Interviewer: A glutamate on a helix of our target, a DUF6894 family protein from Sphingomonas sp. ZFBP2030, meets arginines from neighbouring helices of a 94-residue minibinder.

The target is: MSLFYLNLRTTTDFIGGEDGIELPSLAAAVATAAVSARDIMSEAVQDGDLQLGETIEIHDAQGRFLSAVHFCDVLKIRLGAREIVARA

The starting binder is: MDEIERIKQRYKLRFQLMVHRLKKALKYIKENDEDDDDDDEELKEVYEAYVDRIFRRLPKLARELKELGVSEEEIIDVIEDMIDYVIKLLKKVL

Backbone model:
Amino acid sequence: MSLFYLNLRTTTDFIGGEDGIELPSLAAAVATAAVSARDIMSEAVQDGDLQLGETIEIHDAQGRFLSAVHFCDVLKIRLGAREIVARA
Amino acid sequence: MDEIERIKQRYKLRFQLMVHRLKKALKYIKENDEDDDDDDEELKEVYEAYVDRIFRRLPKLARELKELGVSEEEIIDVIEDMIDYVIKLLKKVL
């Protein structure tokens, strides 16, 4: 178990969480962030304003960047028969 | 098991974003209002709309916890914690 901080980066701002979450690995933190990103986007679709450029950054207890989960990377988006995937 | 904590983290992230958007909306109104007389009413309407949307998420949280088999007593505790968290975030807006 390690302490991870999941922080939001919008197109203009960085929104840090106050508390970390204890998870068994960085992979678990990435999976948790992906679920959170999809939850946020689900509500954004309901509001008619989907923001694909947002990111959840994962930091350690010392504030060091570990990984990022981009909103566009956790969805499959299709237009007609074509799948649209954002480039890293 | 940290499943409850994972769900709490998801809702905390969502609330942080919603409160951030509220703060930006209020700042925009204050900075772009050509007539100060209407600011208080518009600010109040926007604030109340965001607060209503935020608190409407709590029944969804309760349903997620219930589907996991969380006891009613623990669900109430989590909801109270989330209300306290949202209030703390909202205090920073004003």
């Amino acid at each position: 178990m390690s302490l991870f901080y999941l922080n939001l980066r919008t197109t203009t701002d960085f929104i840090g969480g106050e508390d970390g979450i204890e998870l068994p690995s960085l992979a678990a933190a990435v999976a948790t962030a992906a679920v959170s990103a999809r939850d946020i986007m689900s509500e954004a679709v309901q509001d008619g304003d989907l923001q694909l450029g947002e990111t959840i950054e994962i930091h350690d207890a010392q504030g060091r960047f570990l990984s990022a989960v981009h909103f566009c990377d956790v969805l499959k988006i299709r237009l007609g028969a074509r799948e649209i995937v954002a480039r890293a | 098991m940290d499943e409850i904590e994972r769900i709490k983290q998801r809702y905390k992230l969502r609330f942080q974003l919603m409160v951030h958007r509220l703060k930006k909306a209020l700042k925009y109104i204050k900075e772009n209002d050509e007539d100060d007389d209407d600011d208080d009413e518009e600010l109040k309407e926007v604030y109340e709309a965001y607060v209503d949307r935020i608190f409407r998420r709590l029944p969804k949280l309760a349903r997620e916890l219930k589907e996991l088999g969380v006891s009613e007593e623990e669900i109430i505790d989590v909801i109270e914690d989330m209300i306290d968290y949202v209030i703390k975030l909202l205090k920073k807006v004003l």

Designer: Every structure and binding effect here is computed, not measured.

Interviewer: Binder Lys12 forms a salt bridge with target Asp19, and binder Leu13 rests against target Leu6 and Leu8. Does Lys12Tyr/Leu13Phe tighten or loosen binding?

Designer: It loosens it, by the look of the prediction. No reliable pose emerges, so I can only suspect the lost charge or the added bulk.

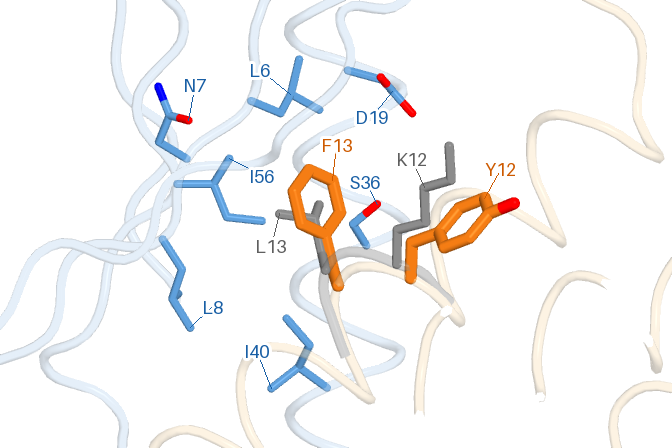
Lys12Tyr/Leu13Phe near target Leu6, Leu8 and Asp19, with old side chains gray, new ones orange and target residues blue. Only one of the repeated predictions is pictured each time, with dashes for its possible hydrogen bonds; the description keeps to bonds found in a majority of the models.

Interviewer: Is Leu13Arg/Arg57His/Lys88Asn going to bind worse? Besides that leucine, it replaces an arginine paired with target Glu43 and a lysine grazing target Glu18.

Designer: Yes, predicted binding is far worse. The placement is uncertain, but a charge among the target's leucines is probably costly.

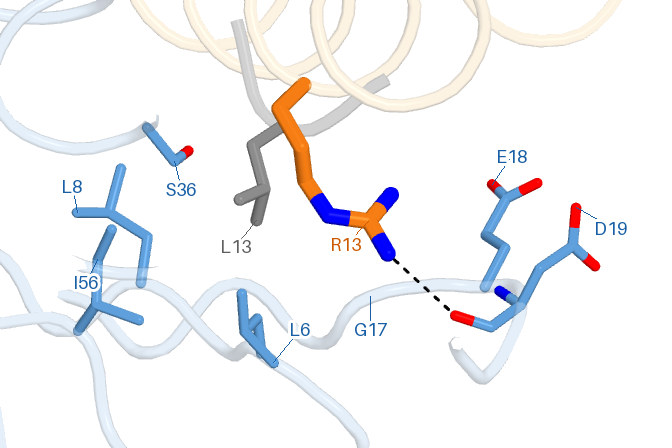
Leu13Arg beside target Leu6, Leu8 and Ser36.

Interviewer: Describe the affinity change with Glu5Asp/Leu13Glu/Gln16Lys. Binder Glu5 brushes target Ile21, and binder Gln16 skims the target loop from Ile15 to Glu18.

Designer: Predicted affinity falls sharply, with no trustworthy pose. Both charges at binder position 13 fare badly, suggesting a nonpolar site, though neither appears alone.

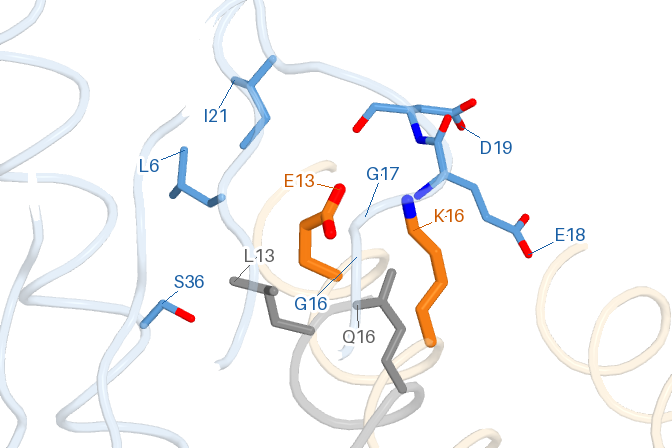
Leu13Glu/Gln16Lys near target Leu6, Glu18 and Asp19.

Interviewer: Binder Arg53 and Arg57 pair with target Asp47 and Glu43, respectively. Would Arg53Glu/Arg57Lys be worth keeping?

Designer: No, modelled binding declines. The geometry is unresolved, but the new glutamate may repel this acidic stretch of target helix.

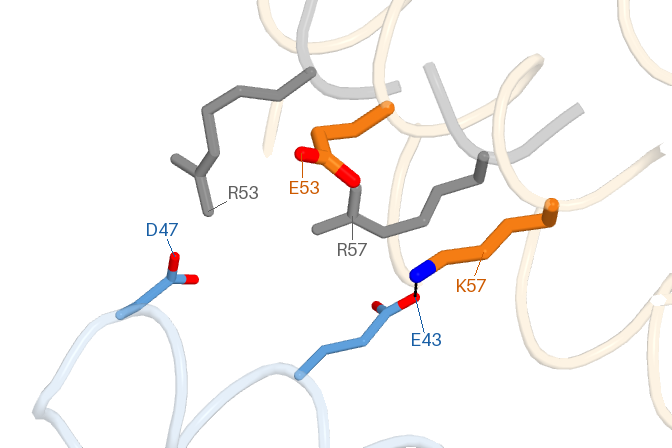
Arg53Glu/Arg57Lys opposite target Glu43 and Asp47.

Interviewer: Assess whether Asp2Val/Glu5Ala/Arg6Gln damages binding. The aspartate just reaches target Met1, the glutamate brushes target Ile21, and the arginine lies against target Ile21 and Leu23.

Designer: It doesn't; predicted binding improves, making this the best design so far. Binder Val2 grazes target Met1 and Leu23, and binder Ala5 settles onto target Ile21. Binder Gln6 touches target Leu23 and hydrogen-bonds to target Thr32. Shedding charges may suit this largely nonpolar patch.

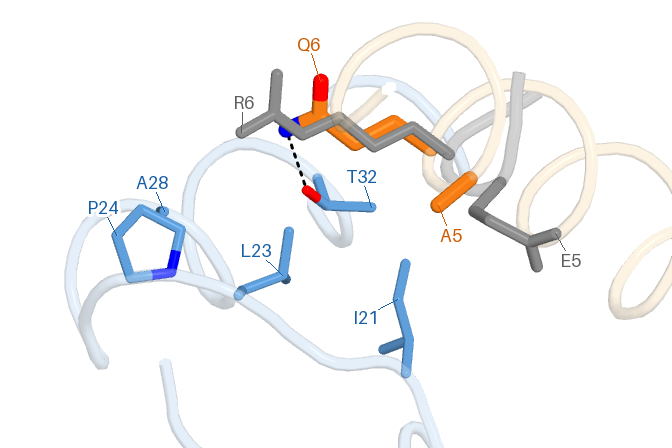
Glu5Ala/Arg6Gln beside target Ile21, Leu23 and Thr32.

Interviewer: On that background, does Arg10Glu/Lys92Tyr tighten or loosen binding? The arginine lies along target Val35 and Ser36 and pairs with target Asp39, while the lysine pairs with target Glu18.

Designer: It loosens it greatly in the prediction. There is no dependable pose, but neither replacement can preserve those salt bridges, and glutamate could repel target Asp39.

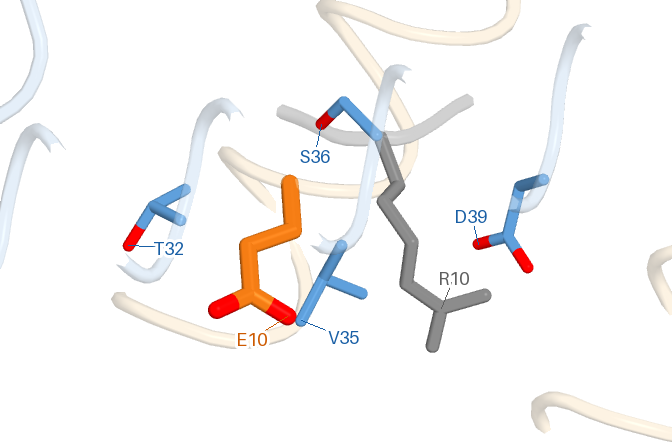
Arg10Glu near target Val35, Ser36 and Asp39.

Interviewer: Is Met1Ser/Glu64Gln going to bind worse? Neither original residue touches the target consistently.

Designer: No, it is predicted to bind better, and both mutations carry forward. Neither makes a lasting contact. Elsewhere, binder Gln9 now meets target Thr32 and binder Arg14 meets target Asp39, but the contacts offer no direct explanation.

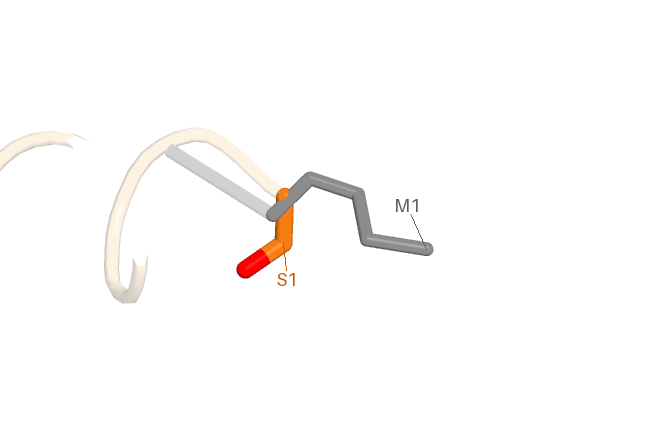
Met1Ser, with no target residue close enough to draw.

Interviewer: What happens to affinity with Val2Glu/Gln6Arg? The valine skims target Met1, Leu23 and Pro24, and the glutamine has its hydrogen bond to target Thr32.

Designer: Predicted affinity falls steeply. Both replacements lie against target Leu23, but that hydrogen bond disappears, along with the contacts just gained. Charged side chains may be poor partners for this patch.

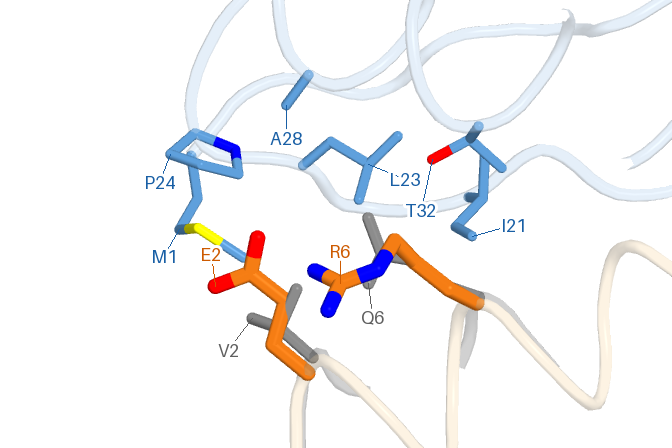
Val2Glu/Gln6Arg beside target Leu23, Pro24 and Thr32.

Interviewer: Binder Leu17 sits on target Ile40, and binder Arg57 pairs with target Glu43. Would Leu17Phe/Arg57Lys be worth adopting?

Designer: Yes, computed binding improves greatly, and this becomes the best design so far. Binder Phe17 spans target Leu8, Ile40, Glu43 and Ala44, while the lysine preserves the salt bridge. The ring plausibly fills the space between target strand and helix more fully, although the mutations' effects aren't separated.

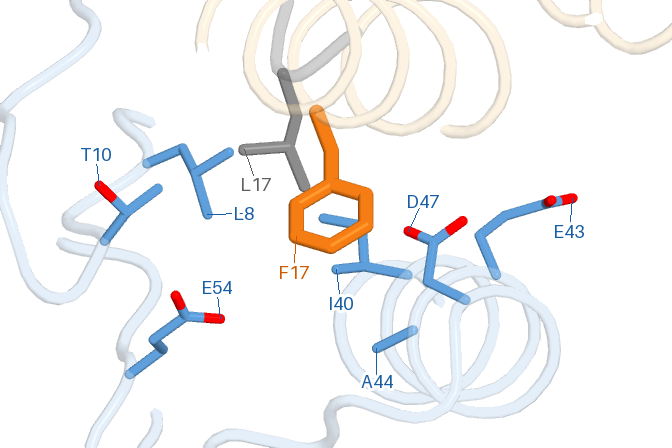
Leu17Phe among target Leu8, Ile40, Glu43 and Ala44.

Interviewer: Does Lys12Thr/Arg14Leu damage binding? The lysine pairs with target Asp19, and the arginine bridges target Asp39 and Glu43 while hydrogen-bonding to target Ser42.

Designer: It doesn't; predicted binding is about the same, and the mutant isn't kept. Binder Thr12 has no steady partner, while binder Leu14 leans on target Ile40 and Glu43. Nonpolar packing may offset the lost salt bridges.

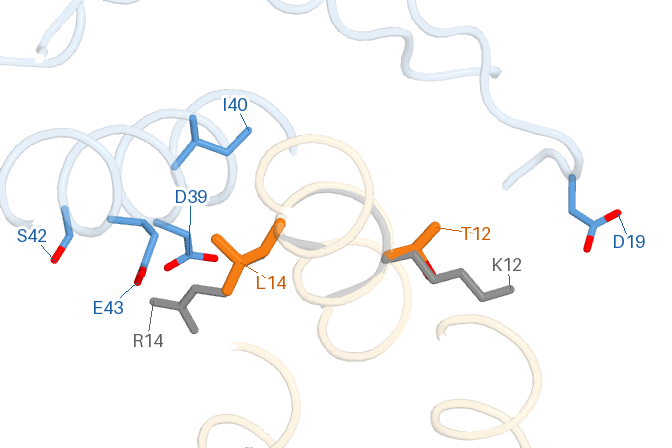
Lys12Thr/Arg14Leu near target Asp19, Asp39, Ile40 and Glu43.

Interviewer: Is binding tighter or looser with Gln6Leu/Tyr50Phe/Arg53Met? The glutamine hydrogen-bonds to target Thr32 and the tyrosine to target Asp47. The arginine now engages target Glu43, Gln46 and Asp47.

Designer: Much looser, as modelled. Binder Leu6 touches target Leu23 and Thr32 without the hydrogen bond, and the other replacements lose steady contact. These nonpolar side chains cannot reproduce the polar interactions, which probably explains the decline.

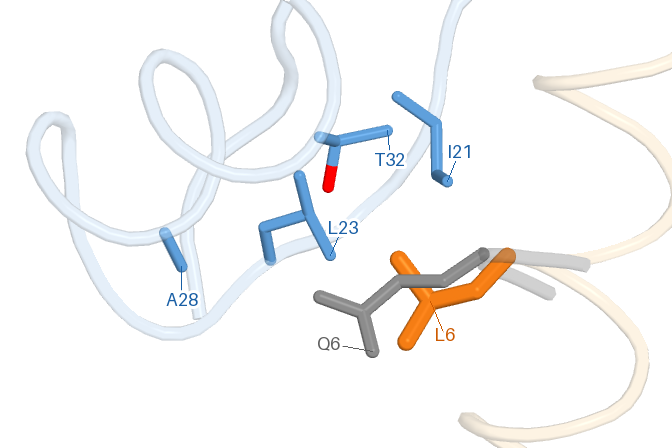
Gln6Leu beside target Leu23, Ala28 and Thr32.

Interviewer: Will Val2Asp/Lys24Glu/Tyr50Ile bind worse? The valine grazes target Met1 and Leu23, the lysine hydrogen-bonds to target Thr12, and the tyrosine to target Asp47.

Designer: Yes, it is expected to. Binder Asp2 makes only glancing contacts and binder Glu24 retains the hydrogen bond, but binder Ile50 lets go of target Asp47. Binder Gln6 also loses target Thr32. Those losses, or extra negative charge facing an acidic surface, could be responsible.

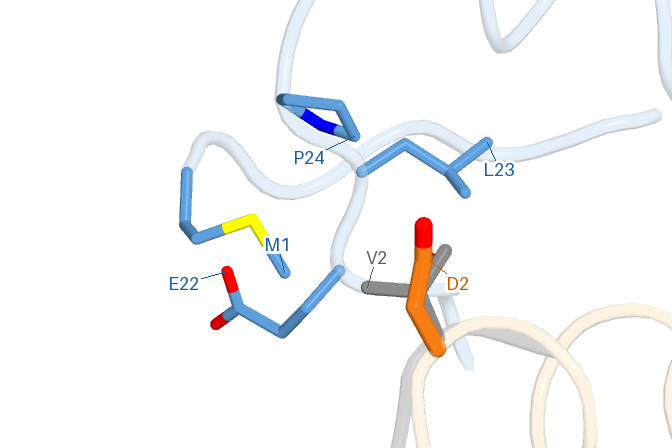
Val2Asp near target Met1, Glu22, Leu23 and Pro24.

Interviewer: Describe the effect of Gln9Met/Asp33Tyr/Asp84Asn. The glutamine rests on target Ile21, and neither aspartate has a regular target partner.

Designer: Predicted affinity holds steady, so the best design so far stands. Methionine covers the same isoleucine and the others still make no consistent contact, which may be why little changes.

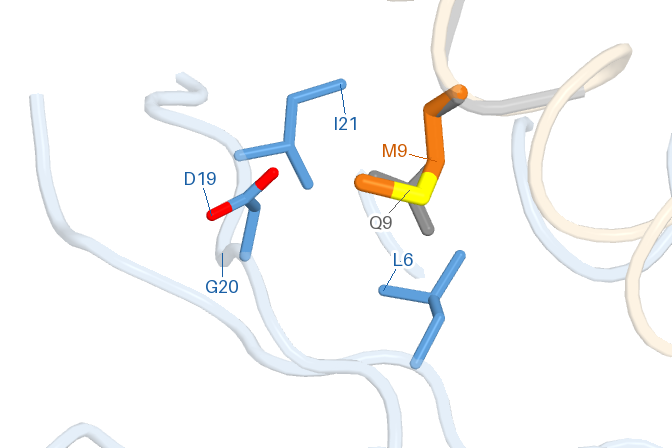
Gln9Met beside target Leu6, Asp19 and Ile21.

Interviewer: Would Leu13Thr/His20Leu be worth keeping? The leucine now touches target Leu6 and Ser36. The histidine hydrogen-bonds to target Thr10 and lies against target Asp13 and Ile15.

Designer: No, predicted binding declines severely. Binder Thr13 meets target Ser36 and Ile56 but leaves target Leu6. Binder Leu20 touches target Leu8, Asp13 and Ile15, with no hydrogen bond. I infer that polarity is misplaced at one or both positions.

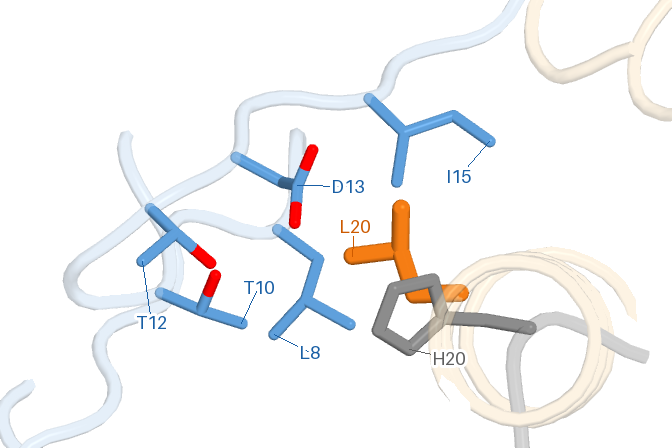
His20Leu near target Leu8, Thr10, Asp13 and Ile15.

Interviewer: Assess whether Arg10Tyr/His20Ser harms binding. It replaces that same histidine, plus the arginine touching target Val35 and pairing with target Asp39.

Designer: It does; computed binding suffers. Binder Tyr10 covers target Thr32, Val35 and Ser36, and binder Ser20 hydrogen-bonds to target Asp13. That apparently doesn't repay the lost salt bridge and histidine packing.

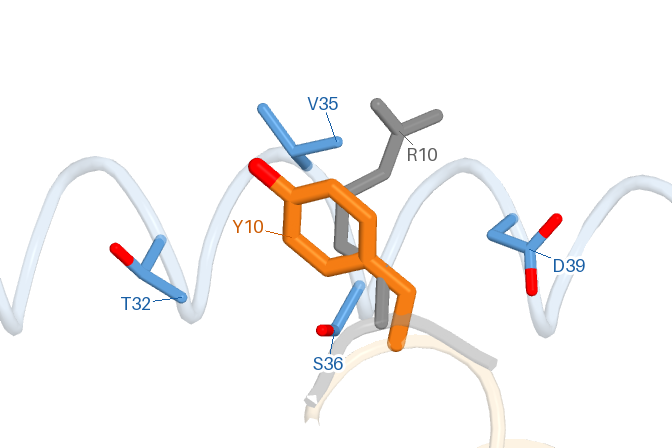
Arg10Tyr along target Thr32, Val35, Ser36 and Asp39.

Interviewer: Does Gln16Ile/Phe17Leu/Arg53Gln tighten or loosen binding? The glutamine rests on target Ile15, the phenylalanine spans the target's strand and helix, and the arginine bridges target Glu43 and Asp47.

Designer: The prediction is far looser binding. Binder Ile16 retains target Ile15, but binder Leu17 reaches only target Ile40, and binder Gln53 disengages. A less filled groove and missing salt bridges are the likely costs.

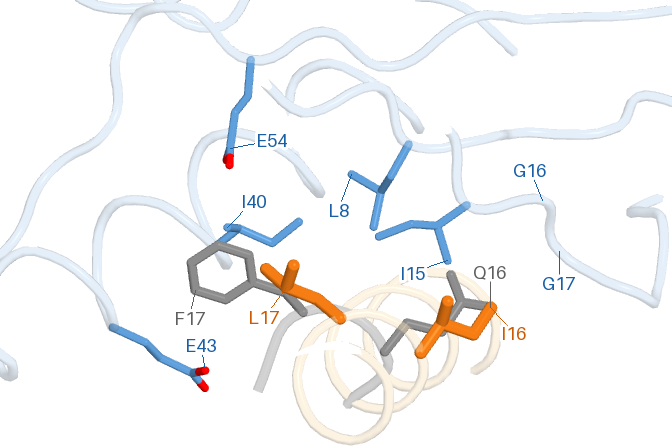
Gln16Ile/Phe17Leu near target Leu8, Ile15 and Ile40.

Interviewer: Is Leu13Phe/Phe17Gln/Arg53Phe going to bind worse? It changes that same phenylalanine and arginine, along with the leucine against target Leu6 and Ser36.

Designer: Yes, far worse in the prediction. Binder Phe13 reaches target Leu6, Leu8, Ser36, Ile40 and Ile56, yet binder Gln17 keeps only target Leu8, and binder Phe53 finds no stable partner. Broader contact at one position seemingly cannot offset the other losses.

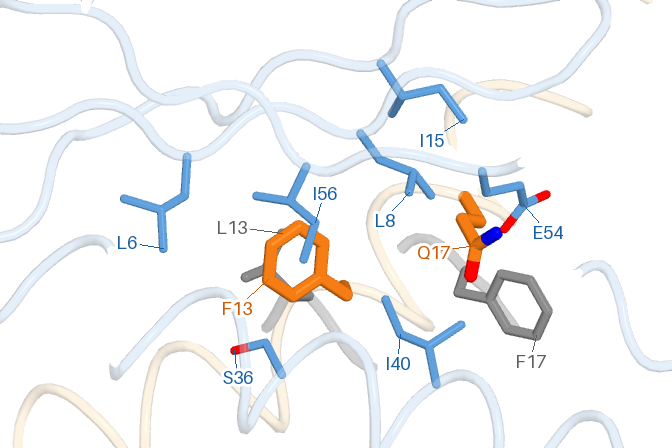
Leu13Phe/Phe17Gln among target Leu6, Leu8, Ile40 and Ile56.

Interviewer: Which design is best overall?

Designer: The one carrying Met1Ser/Asp2Val/Glu5Ala/Arg6Gln/Leu17Phe/Arg57Lys/Glu64Gln. It is predicted to bind far better than the start, with a confidently modelled interface.

Its sequence is: SVEIAQIKQRYKLRFQFMVHRLKKALKYIKENDEDDDDDDEELKEVYEAYVDRIFRKLPKLARQLKELGVSEEEIIDVIEDMIDYVIKLLKKVL

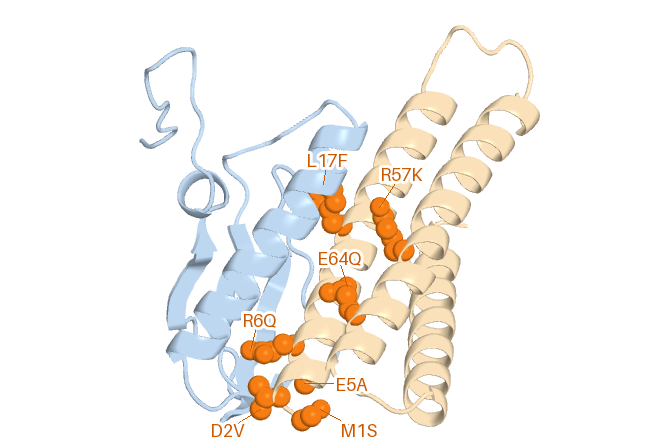
The whole final complex, with the target pale blue, the binder pale orange and side chains that differ from the start as orange spheres.

Interviewer: What does this target want from a binder?

Designer: The predictions favor a nonpolar centre on the binder's first helix: Leu13 against target Leu6, and Phe17 between target Leu8 and Ile40. On either side, they favor residues that both pack and hydrogen-bond, with binder Gln6 at target Thr32 and binder His20 at target Thr10. Small, uncharged residues at binder positions 2 and 5 appear to suit the patch around target Ile21 and Leu23.

Along the target's acidic Asp39, Glu43 and Asp47, they favor positive charges and hydrogen-bond donors, supplied by binder Arg10, Tyr50, Arg53 and Lys57. Some salt bridges look dispensable, since binder Lys12 and Arg14 can be replaced together with little predicted change.

Because the mutations come in groups, each preference is an inference. On that basis, avoid charged or polar residues at binder position 13, smaller side chains at 17 or 20, acids at 2, and loss of the positive charge at 10 or 53.